Fitting an antibody to a Xanthomonas colicin immunity protein

How does an antibody grip a surface where oily side chains sit among hydroxyls, amides and positive charges? Nonpolar groups favor burial, while polar groups need new partners for the water they give up. That is the problem posed by a largely helical site on a colicin immunity domain-containing protein from Xanthomonas.

Target sequence: MKNRLGTYIDLLSGFVNGNVGALDFQKAYLEKFKKETARLDESIYNLLDAFFGDVDAYTDDQELLRENPSYYLDEKALRARASQVMSDLWNRRSARG

Starting antibody Fv: VH: QVQLQQSGAELVRPGTSVKISCKASGYSFSRLGIGWVKQRPGHGLEWIGDILLFNGQGNYNEKFKGKATLTADTSSSTAYMQLSSLTSEDSAVYFCATWDDDNYYWGQGTTLTVSS VL: DIQMTQSSSSFSVSLGDRTTITCKASEDIKDYLAWFQQKPGNAPRLLISGGSTLQTGVPSRFSGSGSGKDYTLSITSLQTEDVATYYCQQEKNLPLTFGGGTKLEIK

This is the structural model for those sequences.
Amino acid sequence: MKNRLGTYIDLLSGFVNGNVGALDFQKAYLEKFKKETARLDESIYNLLDAFFGDVDAYTDDQELLRENPSYYLDEKALRARASQVMSDLWNRRSARG
Amino acid sequence: QVQLQQSGAELVRPGTSVKISCKASGYSFSRLGIGWVKQRPGHGLEWIGDILLFNGQGNYNEKFKGKATLTADTSSSTAYMQLSSLTSEDSAVYFCATWDDDNYYWGQGTTLTVSS
Amino acid sequence: DIQMTQSSSSFSVSLGDRTTITCKASEDIKDYLAWFQQKPGNAPRLLISGGSTLQTGVPSRFSGSGSGKDYTLSITSLQTEDVATYYCQQEKNLPLTFGGGTKLEIK
């Protein structure tokens, strides 16, 4: 068994606490999840997969944000989603049902 | 390796409050959360709740709401549990713990004695 | 809340014998069950996760089995260092709950 979840938590934590910028985080997360080969618990995988969509929707392009605000996420929105993912990951560790 | 170091034993009077600390060190996945467990002779182990170190949010066993308040200091990787309105039923060993999919990591325990 | 029941509070068992410790949940916990060993003066130690997954460093004489509501910890060829109290814990729903413990003693 490998602690694959810890490496996602480290990446999320770095972004949430401001140590990693949003563009760097976006690139790292999308690349990491695309390369994921471990058999993760299904509920964990679905959570990380749903968040992949949020990360992919991040942009710093103000015109895209203005033109399609229901789709694109700015940095504040992305950080809020990342923080929620960290909470959800812990809750699934504590109760997996 | 994750290590959890708890504050020392406490001897206190009924009706007072006490605050027990749990400092995490080692690999960073312990930053997600710290759980707390009560152990009394004859009552086994009871989960009190847990707290997320990164934002201070927690889950409480309903039995301990109003009794226990969990807090965290993210910068020092330290979780705290305050127990209020102490009675003799709060006399116990209290453990902090963290876990991942594979392992549990436990503090050494903190003995609380509530006596008049 | 999911109640966890360990029907025996203590056993006396001979060295070298096989023994089993049982744990019953009040509802189906879908193998979200852990077994812990605790010796006097120490924190609990995780032995088995997921109902049957043996943790690194735990002797192979320990095994976990069961499903649904009924789970068993087995110890074959009992050794003196196995004298301890054993707890089950369900991990399916909050609040997390433990069985009452089973103390294992050597005759």
């Amino acid at each position: 068994m490998k602690n694959r979840l810890g490496t996602y938590i480290d990446l999320l934590s770095g972004f949430v606490n401001g140590n990693v910028g949003a563009l760097d985080f976006q690139k790292a997360y999308l690349e990491k999840f695309k390369k994921e080969t471990a058999r993760l618990d299904e509920s964990i995988y679905n959570l990380l997969d749903a968040f992949f969509g949020d990360v992919d929707a991040y942009t710093d392009d103000q015109e895209l944000l203005r033109e399609n605000p229901s789709y694109y996420l700015d940095e504040k929105a992305l950080r809020a989603r990342a923080s929620q993912v960290m909470s959800d990951l812990w809750n699934r560790r504590s109760a997996r049902g | 390796q994750v290590q959890l170091q708890q504050s020392g034993a406490e001897l206190v009077r009924p009706g007072t409050s006490v605050k027990i600390s749990c400092k995490a060190s080692g690999y960073s996945f312990s930053r997600l959360g710290i759980g707390w467990v009560k152990q009394r002779p004859g009552h086994g182990l009871e989960w009190i709740g847990d707290i997320l170190l990164f934002n201070g949010q927690g889950n409480y066993n309903e039995k301990f709401k109003g009794k226990a308040t969990l807090t965290a200091d993210t910068s020092s990787s330290t979780a705290y549990m305050q127990l209020s309105s102490l009675t003799s039923e709060d006399s116990a060993v209290y453990f902090c713990a963290t876990w991942d999919d594979d392992n549990y990591y436990w503090g050494q325990g903190t003995t609380l004695t509530v006596s008049s | 809340d999911i109640q966890m029941t360990q029907s025996s509070s203590s056993f006396s068992v001979s060295l070298g014998d096989r023994t089993t410790i049982t744990c019953k949940a009040s509802e189906d916990i879908k193998d979200y069950l852990a077994w812990f060993q605790q010796k006097p003066g120490n924190a609990p130690r995780l032995l088995i996760s997921g109902g049957s997954t043996l943790q690194t460093g735990v002797p192979s004489r320990f095994s976990g089995s069961g499903s649904g509501k009924d789970y068993t910890l087995s110890i074959t060829s009992l050794q003196t260092e196995d004298v301890a109290t054993y707890y089950c814990q369900q991990e399916k729903n909050l609040p997390l709950t433990f069985g009452g413990g089973t103390k294992l003693e050597i005759k």

H: and L: mark the antibody's heavy and light chains, and residues without a prefix belong to the target. Numbering is sequential along each chain. The structures are computed, so every effect on binding is a prediction rather than a measurement. Each mutant is built from and compared with the current lead, initially the starting antibody.

Mutant 1. Problem: What does G to F at position H:33, in CDR-H1, do? Solution: It ranks far worse. The glycine only grazes W90, and with phenylalanine no reliable binding pose emerges. There is probably too little room for a large ring.

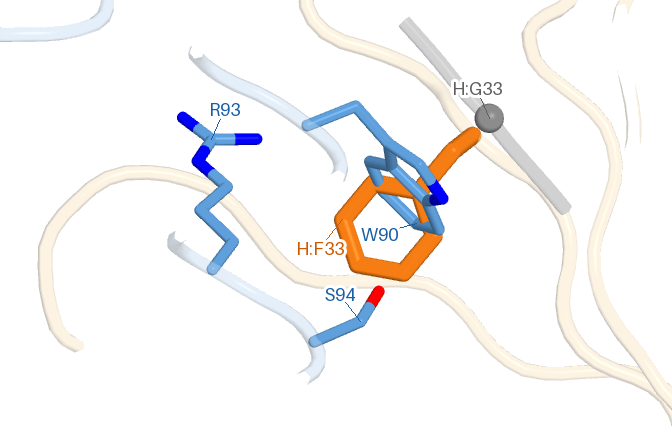
G to F at H:33, overlaid on the earlier pose near W90, R93 and S94, with old side chains gray, new ones orange and target residues blue. Throughout, dashed lines are the polar contacts of just the one model drawn; the text counts only contacts that most of the models share.

Mutant 2. Problem: How about S to T at position H:28 (CDR-H1) with L to Y at position L:94 (CDR-L3)? Solution: The pair ranks better and becomes the current lead. Either residue at H:28 just brushes D10. L:Y94 keeps leucine's packing against S94 and A95, reaches N91 and hydrogen-bonds to S94. A ring bearing a hydroxyl plausibly suits this polar patch, though neither mutation is tested alone.

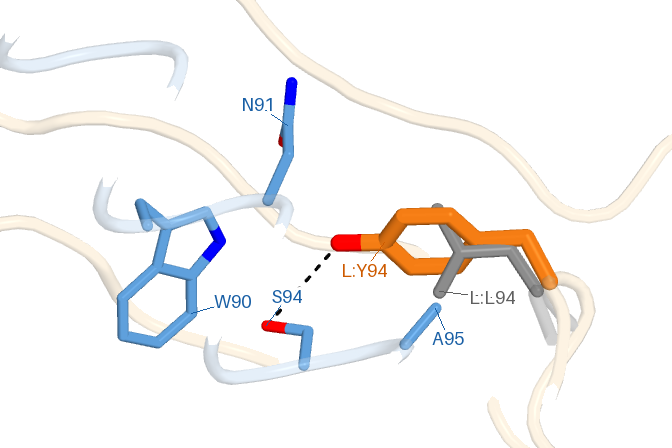
L to Y at L:94, beside W90, N91, S94 and A95.

Mutant 3. Problem: What follows from D to Q at position H:50, in CDR-H2? Solution: It is predicted to be severely damaging. The aspartate lies against W90 and hydrogen-bonds to it, whereas the mutant cannot be placed with confidence. Glutamine's extra length or missing charge may spoil the fit.

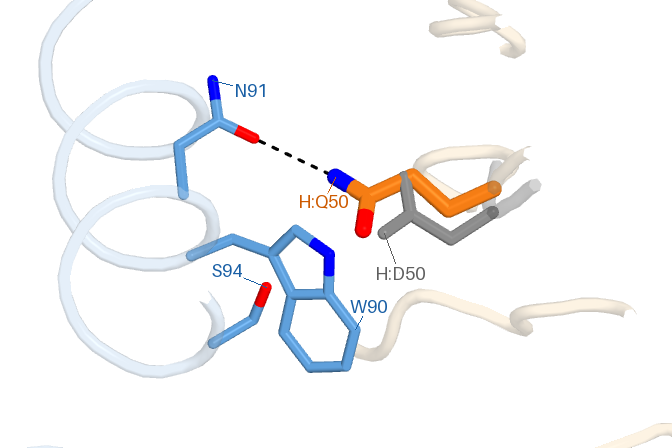
D to Q at H:50, with W90, N91 and S94.

Mutant 4. Problem: How does Y to W at position L:32, in CDR-L1, fare? Solution: It ranks worse. Tyrosine rests against R96 and G97, but tryptophan retains only R96. Hydrogen bonds from H:N55 to S87, L:E91 to R96 and L:Y94 to S94 also disappear, suggesting that the larger ring unsettles the wider interface.

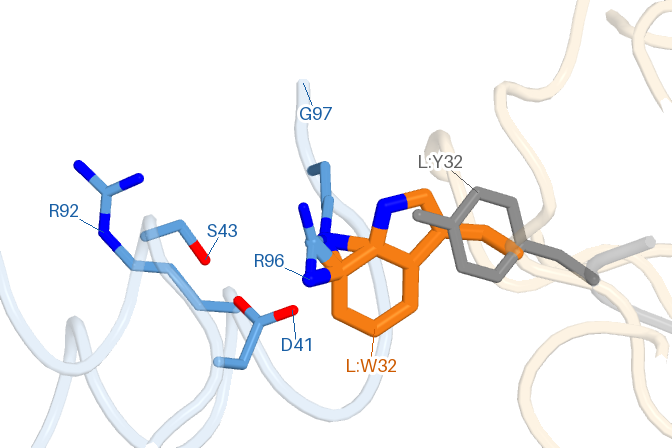
Y to W at L:32, near R92, R96 and G97.

Mutant 5. Problem: What about L to P at position H:52 (CDR-H2) plus K to P at position L:92 (CDR-L3)? Solution: This is a far poorer predicted binder, with no dependable pose. In the lead, H:L52 contacts S87 and W90, and L:K92 forms a backbone hydrogen bond with G97. Proline restricts the backbone and could distort either loop.

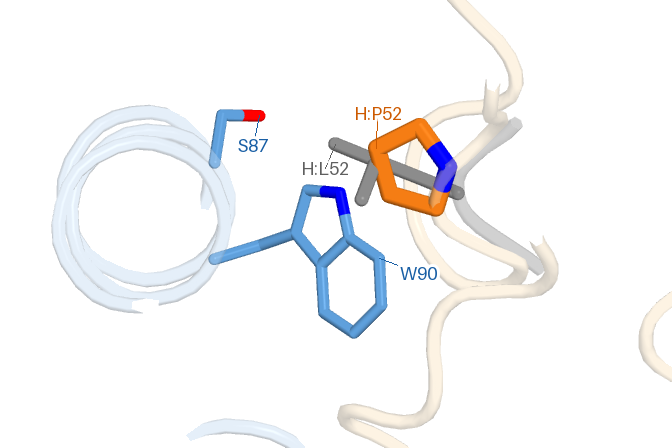
L to P at H:52, overlaid on the earlier pose beside S87 and W90.

Mutant 6. Problem: What comes of F to E at position H:29 (CDR-H1) and W to S at position H:99 (CDR-H3)? Solution: The mutant ranks far worse, and its placement is uncertain. H:W99 normally presses against W90 and S94 and hydrogen-bonds to S94. H:F29 has no consistent target contact but may support its own loop, so either lost ring could matter.

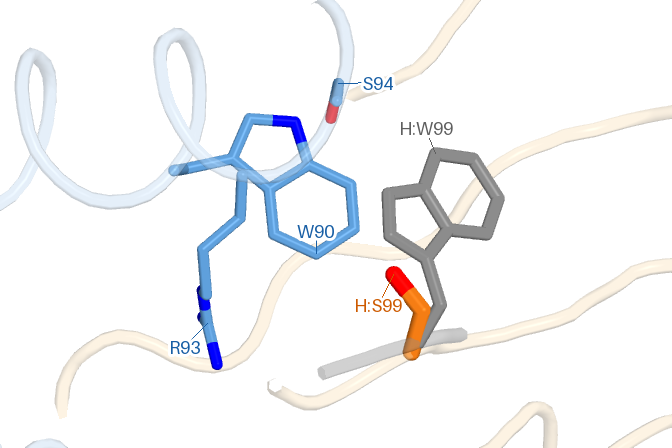
W to S at H:99, overlaid on the earlier pose with W90, R93 and S94.

Mutant 7. Problem: What does R to L at position H:31, in CDR-H1, do? Solution: It is predicted to be advantageous and joins the current lead. Arginine has no stable partner on the target, while leucine settles against I9 and M86. Covering these nonpolar helix residues with a nonpolar side chain likely explains the gain.

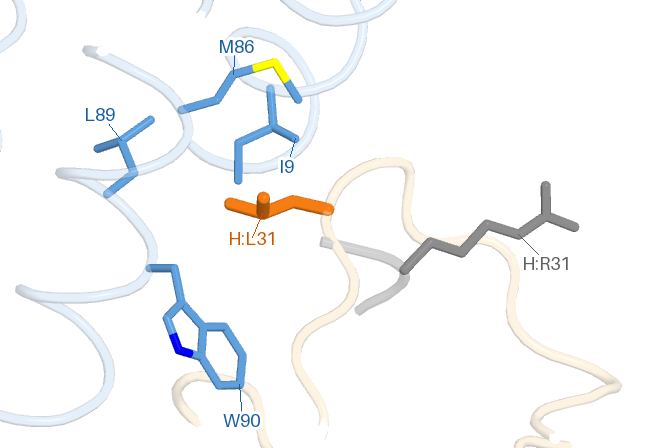
R to L at H:31, among I9, M86, L89 and W90.

Mutant 8. Problem: And D to L at position H:100, in CDR-H3? Solution: It ranks worse. Aspartate skims R93 and R96, and leucine merely skims I9 in a shifted pose. CDR-H1 gains packing, but that apparently fails to repay the lost hydrogen bonds from H:N55 to S87 and H:W99 to S94.

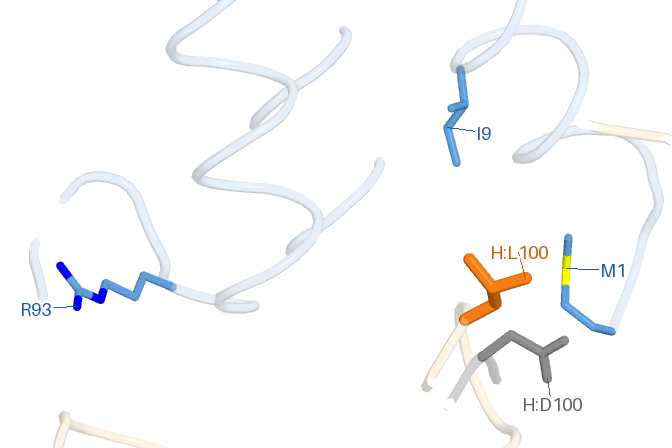
D to L at H:100, with M1, I9 and R93.

Mutant 9. Problem: What happens with N to L at position H:59 (CDR-H2) and, in CDR-L3, K to S at position L:92 and Y to D at position L:94? Solution: This is a poorer predicted binder, and it docks differently. H:59 trades its N91 hydrogen bond for packing against W90, R93 and S94, while L:92 leaves G97. L:D94 abandons the tyrosine's patch, forming a salt bridge with R93 and hydrogen bonds with N3 and R96. No single mutation can be blamed.

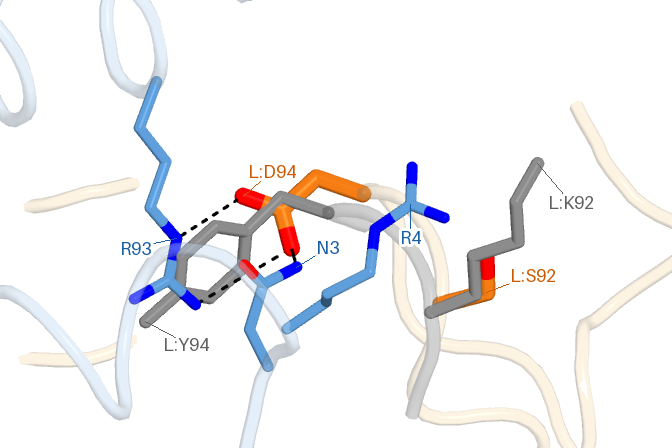
Y to D at L:94 and K to S at L:92 near N3, R4 and R93, with the old binder overlaid on the new pose.

Mutant 10. Problem: How do G to A at position H:33, G to P at position H:56 (CDR-H2) and Y to L at position L:94 fare together? Solution: They rank far worse and yield no convincing pose. H:G33 lies at the edge of W90, H:G56 makes no lasting contact, and L:Y94 holds N91, S94 and A95. The starting antibody docks with L:L94, which casts more suspicion on the glycine replacements.

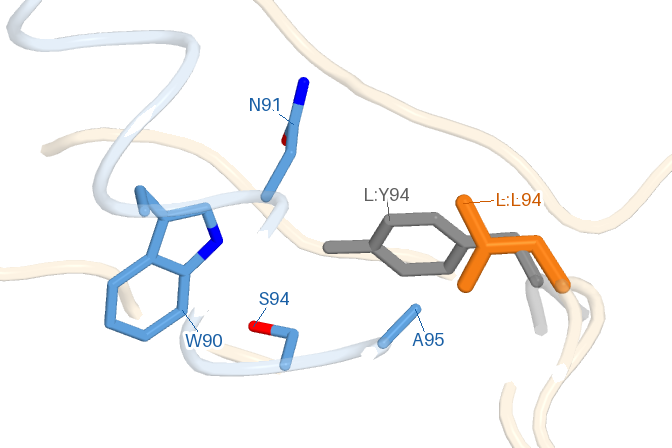
Y to L at L:94, overlaid on the earlier pose near N91, S94 and A95.

Mutant 11. Problem: What about F to Y at position H:54 (CDR-H2) with W to E at position H:99? Solution: The pair is predicted to be highly damaging, leaving the pose unresolved. In the lead, H:F54 covers V16, S83 and M86, and H:W99 covers W90, R93 and S94. Burying a new hydroxyl or carboxylate there may be costly.

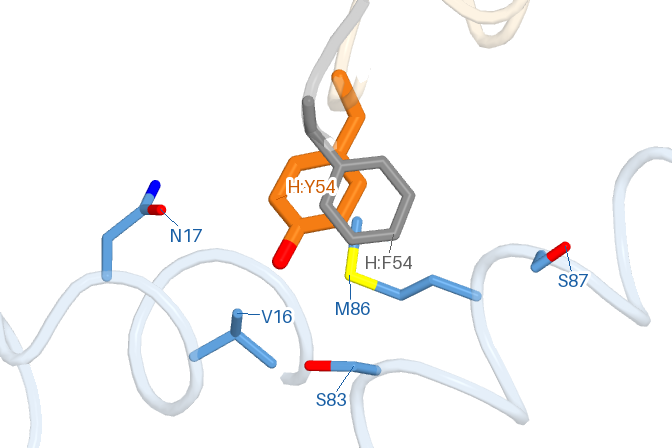
F to Y at H:54, beside V16, S83 and M86.

Mutant 12. Problem: What follows from G to E at position H:35, in CDR-H1? Solution: It is predicted to be tolerated, ranking about level, and is not kept. Unlike glycine, glutamate lies against W90. The pose shifts, and H:D101 exchanges its R93 salt bridge for contacts with L5. Gains and losses seem to cancel.

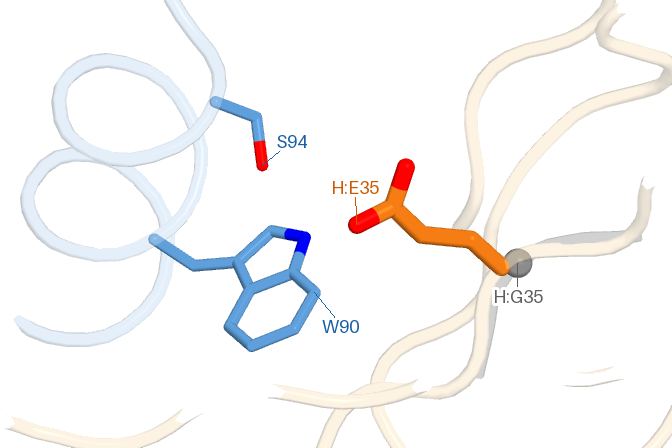
G to E at H:35, with W90 and S94.

Mutant 13. Problem: How does D to S at position H:101, in CDR-H3, fare? Solution: It ranks worse. Aspartate pairs with the positive R93 and makes a backbone hydrogen bond to R96. Neutral serine instead meets N3 and L5 as the pose moves, and hydrogen bonds to S87, N91 and S94 are lost elsewhere. The salt bridge probably helps orient the antibody.

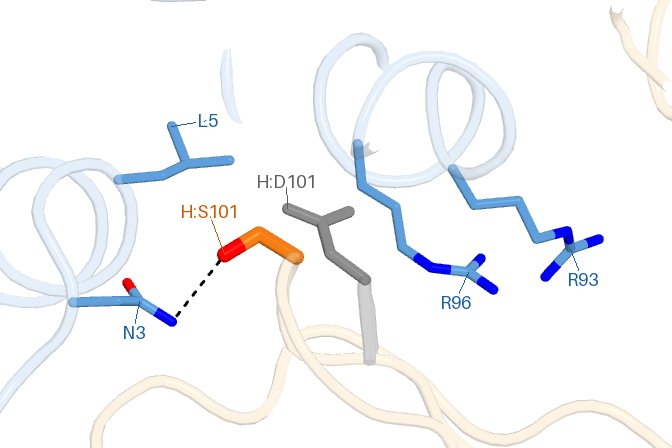
D to S at H:101, near N3, L5, R93 and R96.

Mutant 14. Problem: What comes of N to I at position H:55 and N to L at position H:59, both in CDR-H2? Solution: The result is a much poorer predicted binder with no trustworthy pose. The asparagines hydrogen-bond to S87 and N91, respectively. Hydrocarbon side chains cannot, which may leave those polar groups without partners.

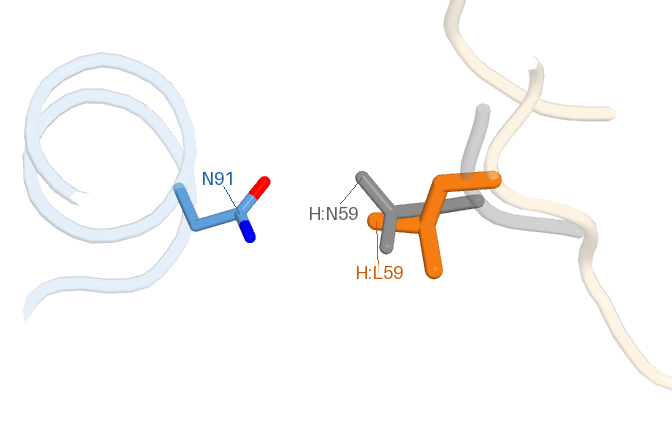
N to L at H:59, overlaid on the earlier pose beside N91.

Mutant 15. Problem: What happens with D to F at position H:101, Y to S at position L:32 and Y to N at position L:94? Solution: The mutant ranks about the same, so the current lead stands. In a shifted pose, H:F101 replaces the R93 salt bridge with packing against L5, I44 and L89. L:S32 only brushes A95 and R96, and L:N94 loses regular contact. The new nonpolar packing may offset the missing tyrosines.

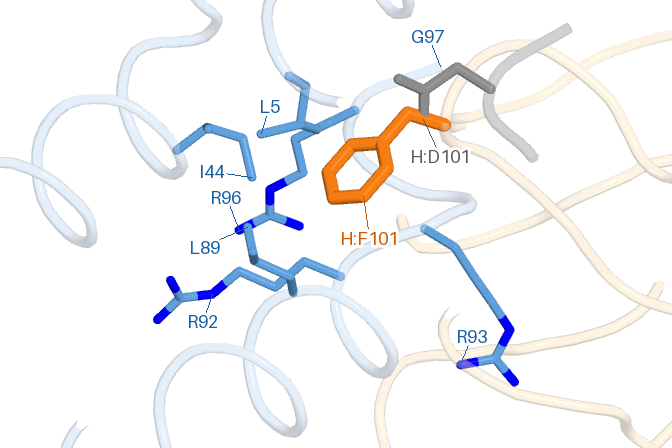
D to F at H:101, among L5, I44, L89 and R93.

Mutant 16. Problem: How about F to L at position H:54 with, in CDR-H3, W to R at position H:99 and D to K at position H:102? Solution: This is a better predicted binder and becomes the current lead. H:L54 keeps V16 and M86, H:R99 keeps only R93, and H:102 loses its faint contact with K2. These local changes do not explain the gain. It may arise elsewhere, since H:S30 now hydrogen-bonds to S13, H:D50 does so to S94, and H:L31 reaches L89.

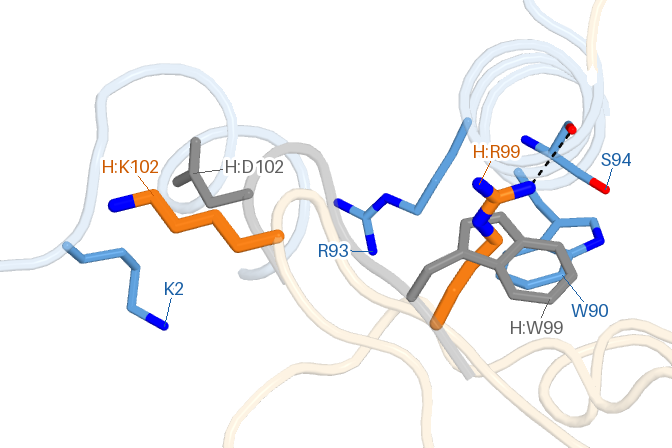
W to R at H:99 and D to K at H:102, with K2, W90, R93 and S94.

Mutant 17. Problem: What do R to H at position H:99, D to W at position H:101 and Y to Q at position L:32 do? Solution: They rank far worse. H:H99 adds contact with W90, H:W101 swaps the salt bridge for broad packing that includes I9, L89 and W90, and L:Q32 moves from R96 and G97 to S94. The shifted pose pulls H:L31 off I9 and M86 and breaks the bond from H:S30 to S13. The new contacts seemingly displace more valuable ones.

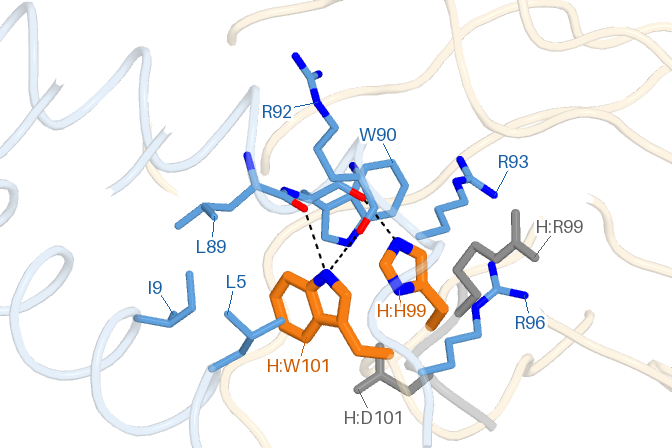
D to W at H:101 and R to H at H:99, near I9, L89, W90 and R93.

The best design overall is mutant 16, which ranks far better than the start and has a confidently predicted interface. It carries H:T28, H:L31, H:L54, H:R99, H:K102 and L:Y94.

Final antibody: VH: QVQLQQSGAELVRPGTSVKISCKASGYTFSLLGIGWVKQRPGHGLEWIGDILLLNGQGNYNEKFKGKATLTADTSSSTAYMQLSSLTSEDSAVYFCATRDDKNYYWGQGTTLTVSS VL: DIQMTQSSSSFSVSLGDRTTITCKASEDIKDYLAWFQQKPGNAPRLLISGGSTLQTGVPSRFSGSGSGKDYTLSITSLQTEDVATYYCQQEKNYPLTFGGGTKLEIK

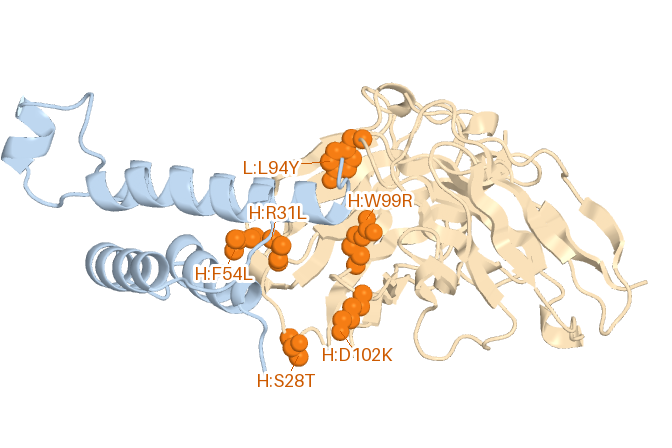
The final complex, with the target pale blue, the antibody pale orange and side chains that differ from the start as orange spheres.

For this target, the predictions favor nonpolar side chains, here leucines at H:31, H:52 and H:54, over the patch formed by I9, V16, M86, L89 and W90. Around it they favor hydrogen-bonding partners: H:D50 for W90 and S94, H:N55 for S83 and S87, H:N59 for N91 and H:S30 for S13. R93 pairs with an acid at H:101 and rests against a large side chain at H:99, which need not be aromatic. On the light chain, tyrosines at L:32 and L:94 cover the target's C-terminal end, while L:91 and L:92 hold its backbone.

The predictions disfavor bulk at H:33, glutamine at H:50, leucine at H:100, serine at H:101 and tryptophan at L:32. From combined mutations, and so less certainly, they also argue against new loop prolines and oily replacements for the CDR-H2 asparagines. Extra packing looks most useful when it leaves the surrounding hydrogen bonds in place.